Q: The target is an HTH merR-type domain-containing protein from Lactobacillaceae: MAYSIGQVAEKTGLSSYTLRYYDKEGLMPFVHRGNGGRREFTENDMDFVDLISCLKETGMSLKEIRDFVKYVNGRQYYFGRTISYV

The starting binder is a nanobody: QVKLEESGGGLVQAGGSLRLSCAASGRLSEYEGMGWFRQTPGKERELVAAIVLVVDITHYADSVKGRFTISRDNAKSTVYLQMNSLKPEDTAVYYCAARRKRNVRRYWGPGTQVTVSS

Structure prediction before any mutation:
């Protein structure tokens, strides 16, 4: 199931503006672009959006969040596959 | 409906230790993140420590790094704040906060007083 950025906003409670801002700041490199270049979010992508939003809410700066996303992405952490590092 | 209940606060001498507990309703798997904030009279609540539960990633305010540790116990649905090397400036009401998945709303406990005497 693929969701539009507007549907993700509805399901997470974030604004579409906030989601586009996160994307522009390089926080969502995992999101696939479908036909016409539109963002296509999976359920797992929405879990990652929750994660990013949660990190931001804890007071982490965008720079710190970006570094974290690079760390997780560079270590190939995926929900359901890489959680064992805890 | 989210219920958070802090415990473990009290009076302690400078250099001492306390462990705060936050018991959360339901299972911790229902939450995206939890954390501890503190507040002194006349000031805004400030973040002390947070844990993003799905990835077990922690974040600390600069003023408490190396002294405080956040952790969790899934079986007890509880998050802890171990506070070591306490200073008088750590005196505050400490609040547990939580956020559910697919929800940006932050829920708060009633708070617990920590007083560090010199």

How does it sit on the target?

A: With each chain numbered sequentially, CDR2 lays Val52, Val54, Val55 and Ile57 against a hydrophobic target patch that includes Leu51, Leu55, Phe68 and Phe79. CDR3 arginines meet the target's acidic Glu43, Asp47, Asp50 and Glu57. All structures and outcomes here are computed predictions, not laboratory measurements.

Q: The binder's His59, in CDR2, grazes target Thr58, Gly59, Met60 and Glu64. What does aspartate in place of His59 do?

A: That swap is expected to hurt badly. No reliable pose emerges, so repulsion from target Glu64 is only a possible explanation. The starting design remains the reference, the best so far, against which each new design is judged.

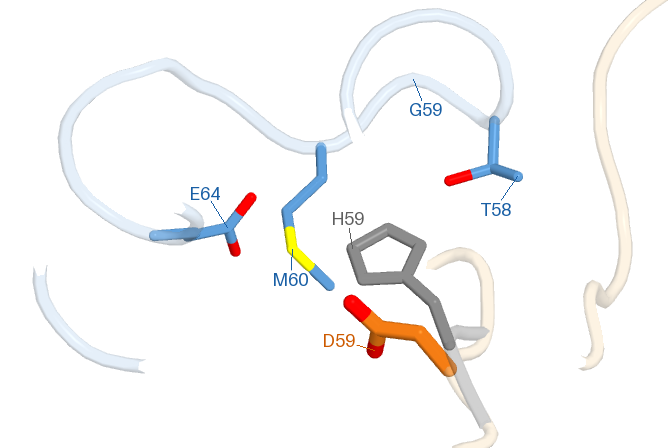
Aspartate (orange) in place of binder His59 (gray), overlaid on the earlier pose, with target Thr58, Gly59, Met60 and Glu64 in blue. Throughout, dashed lines are the polar contacts of just the one model drawn; only those that persist from model to model count as bonds in the text.

Q: What about glutamine in place of Ile57, which rests on target Phe68?

A: Little change is expected. Glutamine reaches target Leu55, Met60 and Phe68, and binder Val104 gains a backbone hydrogen bond with target Thr12. The cost of burying a polar amide may cancel those gains.

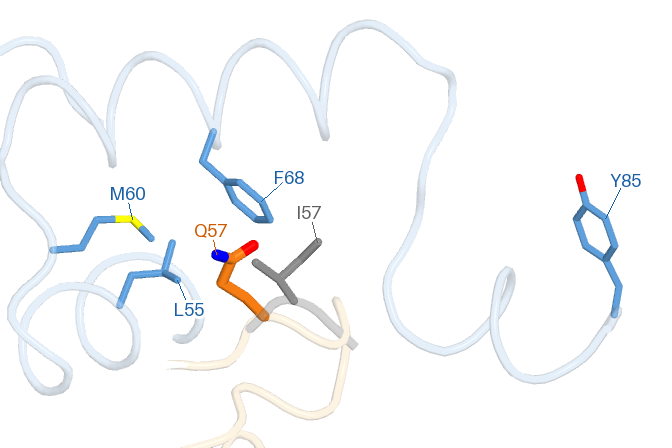
Glutamine in place of binder Ile57, with target Leu55, Met60 and Phe68.

Q: In CDR3, Arg102 forms salt bridges with target Glu43, Asp47 and Asp50 and touches Met46. How does leucine in place of Arg102 fare?

A: It comes out about level with the reference. Leucine loses the salt bridges but lies against target Met46 and Asp50 and keeps a backbone hydrogen bond to Asp50, which may be enough here.

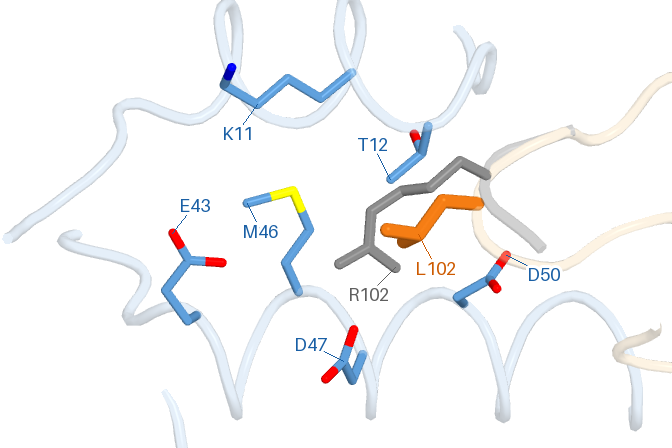
Leucine in place of binder Arg102, with target Glu43, Met46, Asp47 and Asp50.

Q: And glycine in place of Asp56, a CDR2 residue with no lasting target contact?

A: No real difference is predicted. Glycine makes no lasting contact either, so the interface probably loses little.

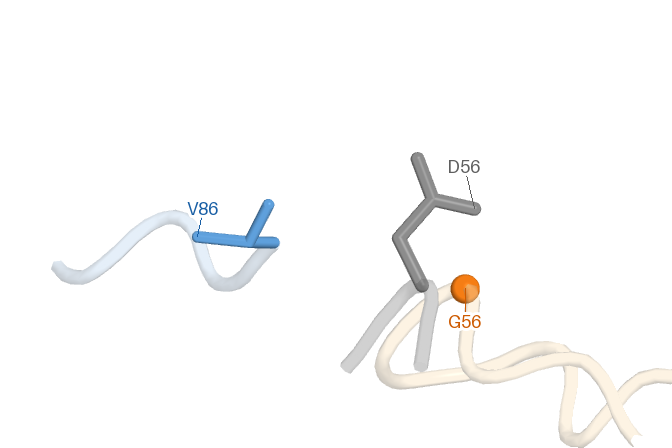
Glycine in place of binder Asp56, with target Val86.

Q: CDR3's Arg99 pairs with target Asp50 and Glu57, hydrogen-bonds to Ser53 and touches Cys54. What happens with isoleucine in place of Arg99?

A: This is expected to hurt. Isoleucine only leans on target Glu57, and the likely cost is the loss of both salt bridges and the hydrogen bond.

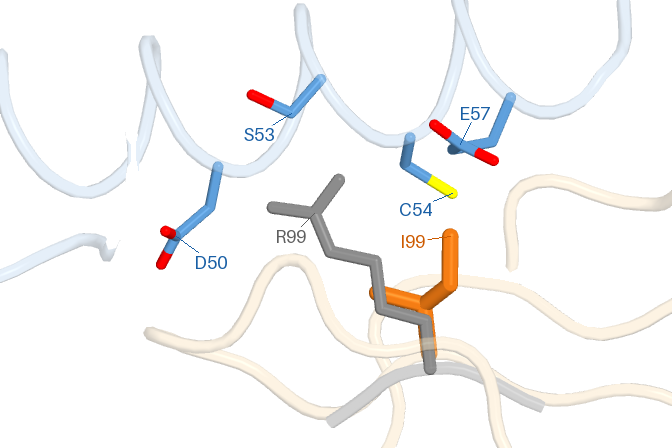
Isoleucine in place of binder Arg99, with target Asp50, Ser53, Cys54 and Glu57.

Q: Arg106, also in CDR3, has a salt bridge to target Glu57. What about lysine in place of Arg106?

A: The swap looks neutral. Lysine only brushes that glutamate, but keeping a positive charge nearby may suffice.

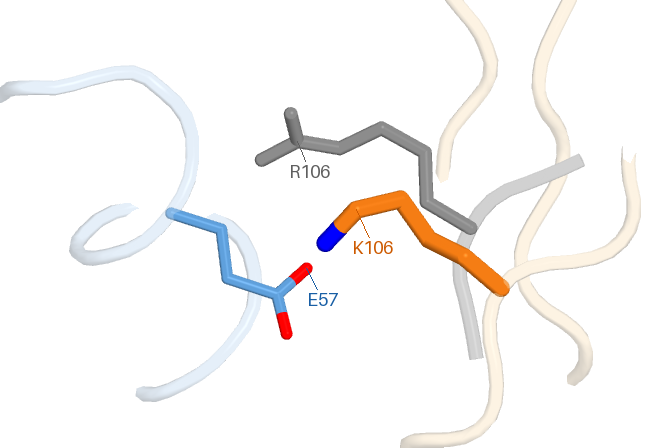
Lysine in place of binder Arg106, with target Glu57.

Q: CDR1's Gly33 just reaches target Cys54. What does tryptophan in place of Gly33 do?

A: It is expected neither to help nor to hurt. Tryptophan covers target Cys54, Glu57 and Thr58 and hydrogen-bonds to Glu57. Binder Val52 and Arg99 lose some packing, perhaps offsetting the gain.

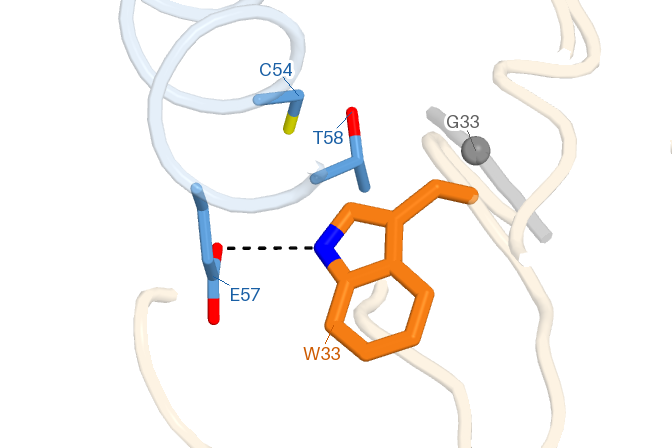
Tryptophan in place of binder Gly33, with target Cys54, Glu57 and Thr58.

Q: Back at the binder's contact with target Phe68, how does phenylalanine in place of Ile57 compare?

A: The prediction hardly moves. The ring spans target Leu55, Met60 and Phe68, as glutamine does, suggesting that extra reach here adds little.

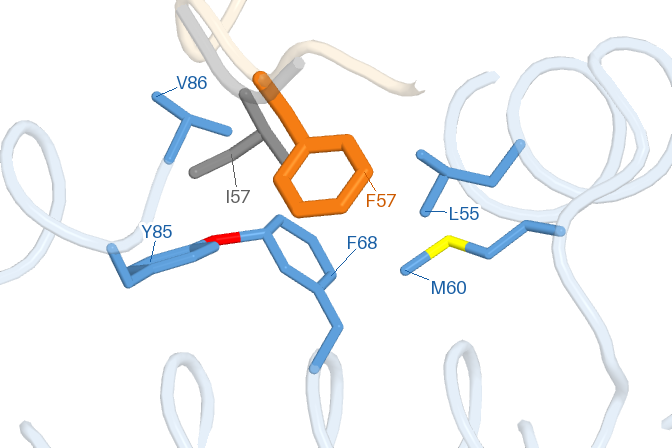
Phenylalanine in place of binder Ile57, with target Leu55, Met60 and Phe68.

Q: And phenylalanine in place of Val55, which sits on target Leu51 and Phe79?

A: This design also roughly matches the reference. The ring adds target Phe68 and Val72, while binder Val52 loses target Leu51, so packing may simply be redistributed.

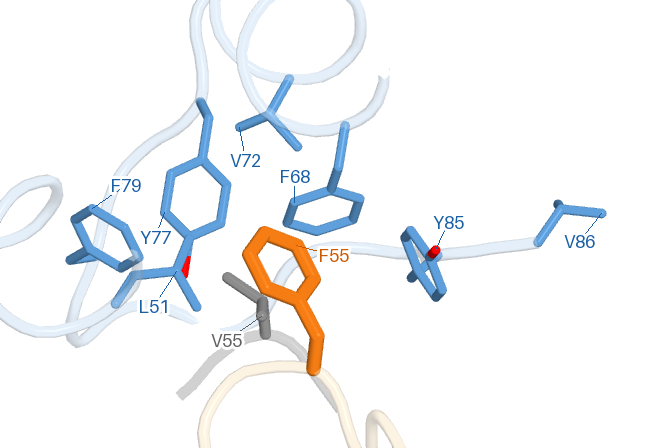
Phenylalanine in place of binder Val55, with target Leu51, Phe68, Val72 and Phe79.

Q: CDR1's Glu32 lies against the target's like-charged Asp50, touches Cys54 and hydrogen-bonds to the Leu51 backbone. What about lysine in place of Glu32?

A: Reversing the charge is expected to hurt severely. The binder has no dependable placement, so contacts cannot explain why. Possibly a long cation fits poorly so near the binder's own arginines.

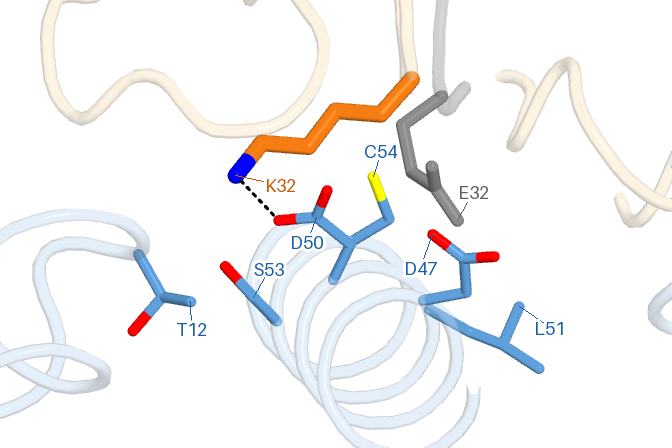
Lysine in place of binder Glu32, with target Asp47, Asp50, Leu51 and Cys54.

Q: What about glutamine in place of Glu32, beside the same target Asp50?

A: This swap is expected to help, and the design becomes the reference, with Gln32 its only change. Glutamine hydrogen-bonds to target Asp50 and rests against Leu51 and Cys54, while some neighboring contacts rearrange. It probably removes the repulsion while preserving glutamate's shape.

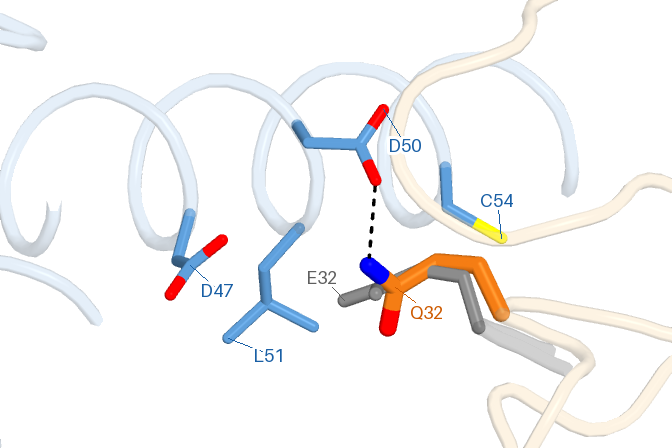
Glutamine in place of binder Glu32, with target Asp50, Leu51 and Cys54.

Q: Binder Arg102 now pairs with target Glu43 and Asp47, still contacting Met46 and Asp50. How does tyrosine in place of Arg102 fare?

A: Tyrosine is expected to hurt. It touches target Lys11, Thr12, Met46 and Asp50 and hydrogen-bonds to Asp47, but the salt bridges disappear, as do some CDR2 contacts. Since leucine is tolerated in the starting design, the ring's fit may matter as well as the lost charge.

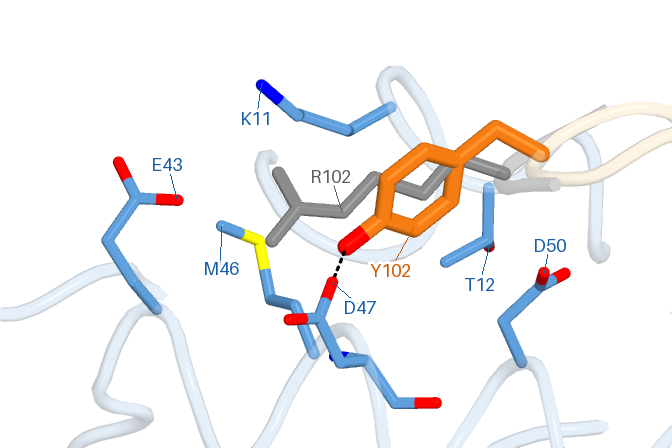
Tyrosine in place of binder Arg102, with target Lys11, Thr12, Met46, Asp47 and Asp50.

Q: And histidine in place of Arg102, facing those same target acids?

A: That is expected to hurt greatly. Histidine keeps contact with target Met46 and Asp50 and hydrogen-bonds to Asp47, yet the pose shifts and binder Val54, Val55 and Ile57 lose packing. A rigid ring here may unsettle the rest of the interface.

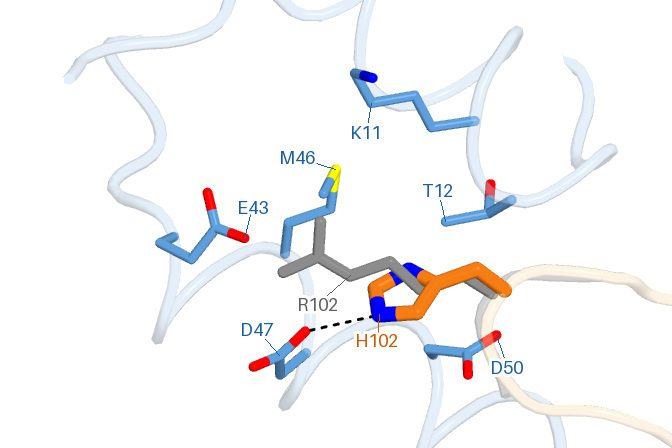
Histidine in place of binder Arg102, with target Glu43, Met46, Asp47 and Asp50.

Q: Binder Arg99 still links target Asp50, Ser53 and Glu57. What does lysine in place of Arg99 do?

A: Although it keeps the charge, it is expected to hurt badly. Lysine retains the salt bridge to target Asp50 but merely touches Glu57 and loses the bond to Ser53. Its single amine apparently cannot span the partners that arginine's broad guanidinium group reaches.

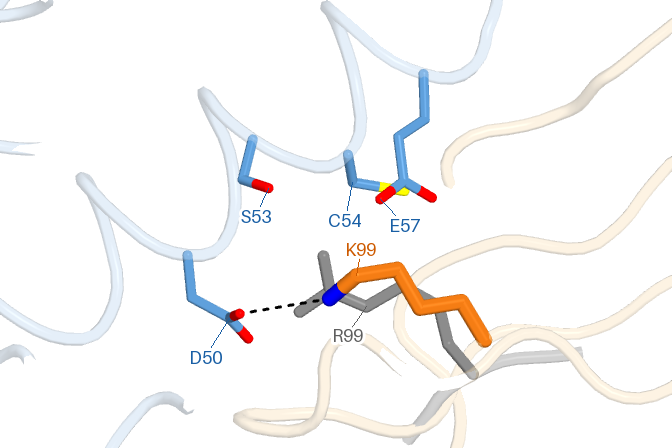
Lysine in place of binder Arg99, with target Asp50, Ser53 and Glu57.

Q: How about tyrosine in place of Arg99, within that same polar network?

A: This too is expected to hurt a great deal. Tyrosine settles against target Cys54 alone, so bulk seems no substitute for the charged and hydrogen-bonded links.

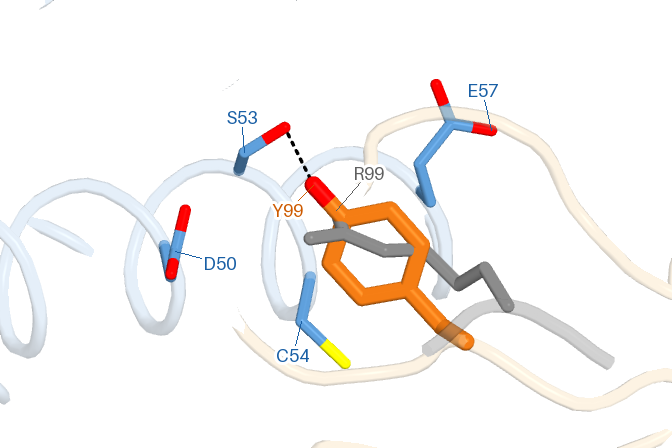
Tyrosine in place of binder Arg99, with target Asp50, Ser53, Cys54 and Glu57.

Q: And serine in place of Arg99, between target Asp50 and Glu57?

A: Serine is expected to hurt severely. It makes only glancing contact with target Cys54 and is probably too short to reach either acid.

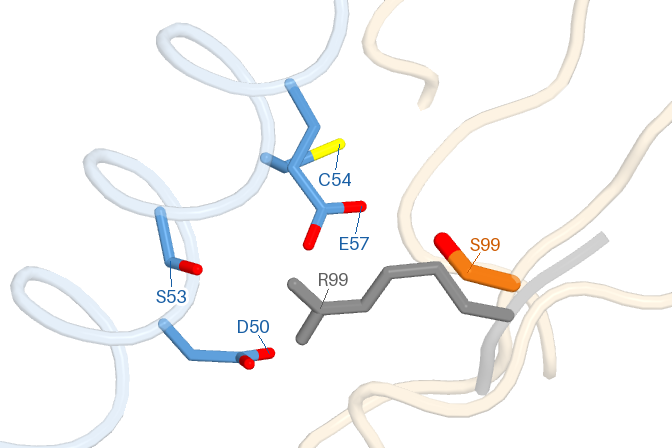
Serine in place of binder Arg99, with target Asp50, Ser53, Cys54 and Glu57.

Q: In this reference, binder Arg106 only skims target Glu57. What happens with isoleucine in place of Arg106?

A: The swap is expected to hurt. Isoleucine finds no stable partner, and binder Ile57, His59 and Val104 lose contacts. Given the earlier tolerance for lysine, a positive charge may be useful even without close pairing.

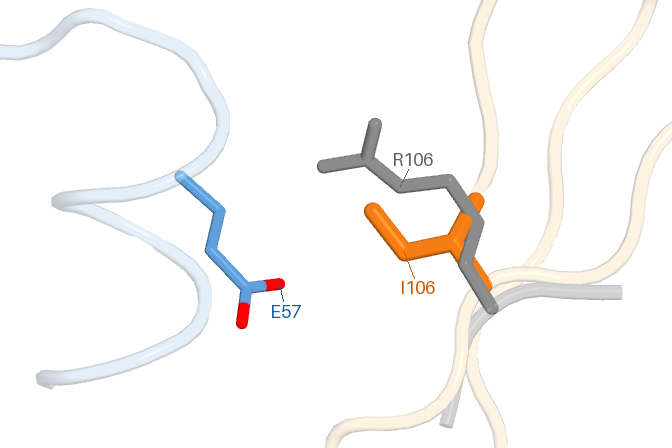
Isoleucine in place of binder Arg106, with target Glu57.

Q: Binder His59 now rests on target Thr58 and Gly59 and hydrogen-bonds to the Thr58 backbone. What about glutamine in place of His59?

A: Glutamine is expected to help, so Gln59 joins Gln32 in a new reference. It simply lies against target Thr58, without the hydrogen bond, and the contacts do not explain the gain.

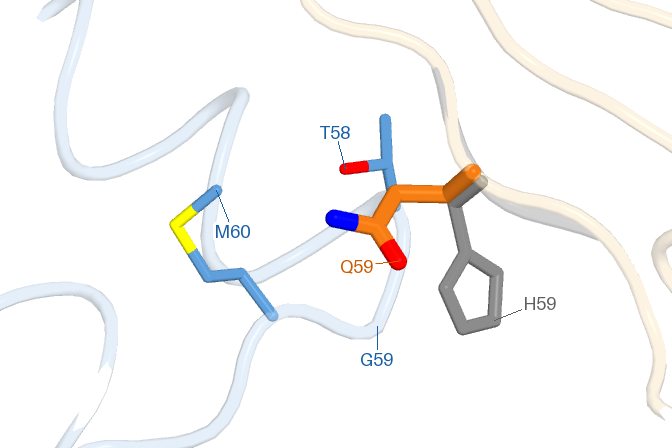
Glutamine in place of binder His59, with target Thr58, Gly59 and Met60.

Q: Binder Asp56 still has no regular partner on the target. How does isoleucine in place of Asp56 fare?

A: It is expected to hurt, and the reference stands. Isoleucine scarcely reaches target Thr82, which explains little. Since glycine is tolerated earlier, a branched hydrophobic side chain may suit this loop poorly.

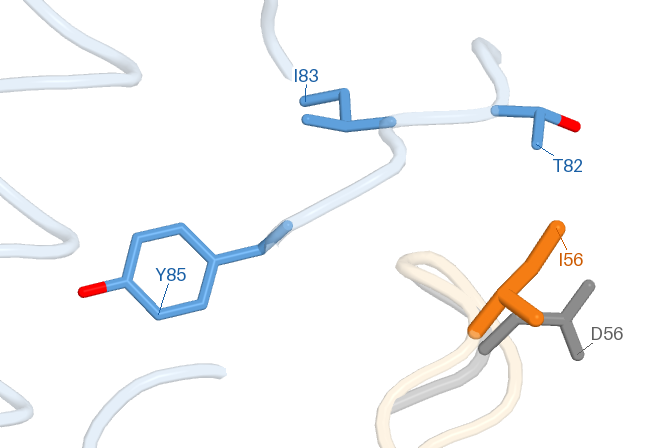
Isoleucine in place of binder Asp56, with target Thr82, Ile83 and Tyr85.

Q: Which design comes out best overall?

A: The one with glutamine in place of both Glu32 and His59. It is predicted to be far better than the start, with a confidently modelled interface: QVKLEESGGGLVQAGGSLRLSCAASGRLSEYQGMGWFRQTPGKERELVAAIVLVVDITQYADSVKGRFTISRDNAKSTVYLQMNSLKPEDTAVYYCAARRKRNVRRYWGPGTQVTVSS

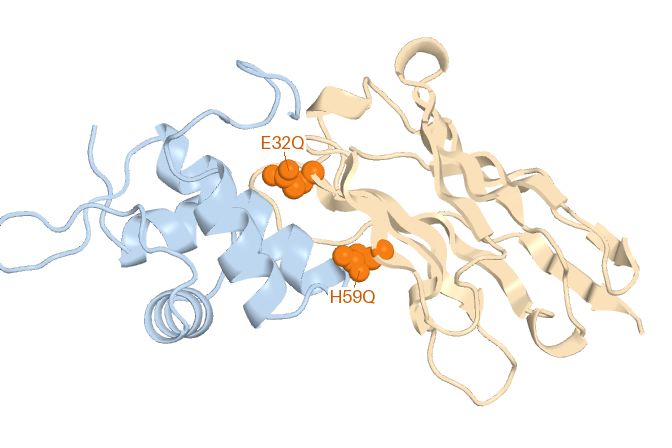
The whole final complex, with the target pale blue, the binder pale orange and binder Gln32 and Gln59 as orange spheres.

Q: What does this target want from a binder?

A: The predictions favor arginine at binder position 99, joining target Asp50, Ser53 and Glu57; every replacement tried is expected to hurt, even lysine. They also favor neutral glutamines at binder position 32, beside target Asp50, and position 59, against target Thr58. Binder Arg102 suits target Glu43 and Asp47, though leucine is tolerated in the starting design, and binder position 106 appears to prefer a positive charge.

CDR2's valines and Ile57 cover the hydrophobic patch around target Leu51, Leu55, Met60 and Phe68, where the larger side chains tried bring no predicted benefit. On the binder, the predictions argue against lysine at 32, aspartate at 59, tyrosine or histidine at 102 and isoleucine at 56. Overall, they favor a close match to the target's charges and hydrogen-bonding groups over added bulk.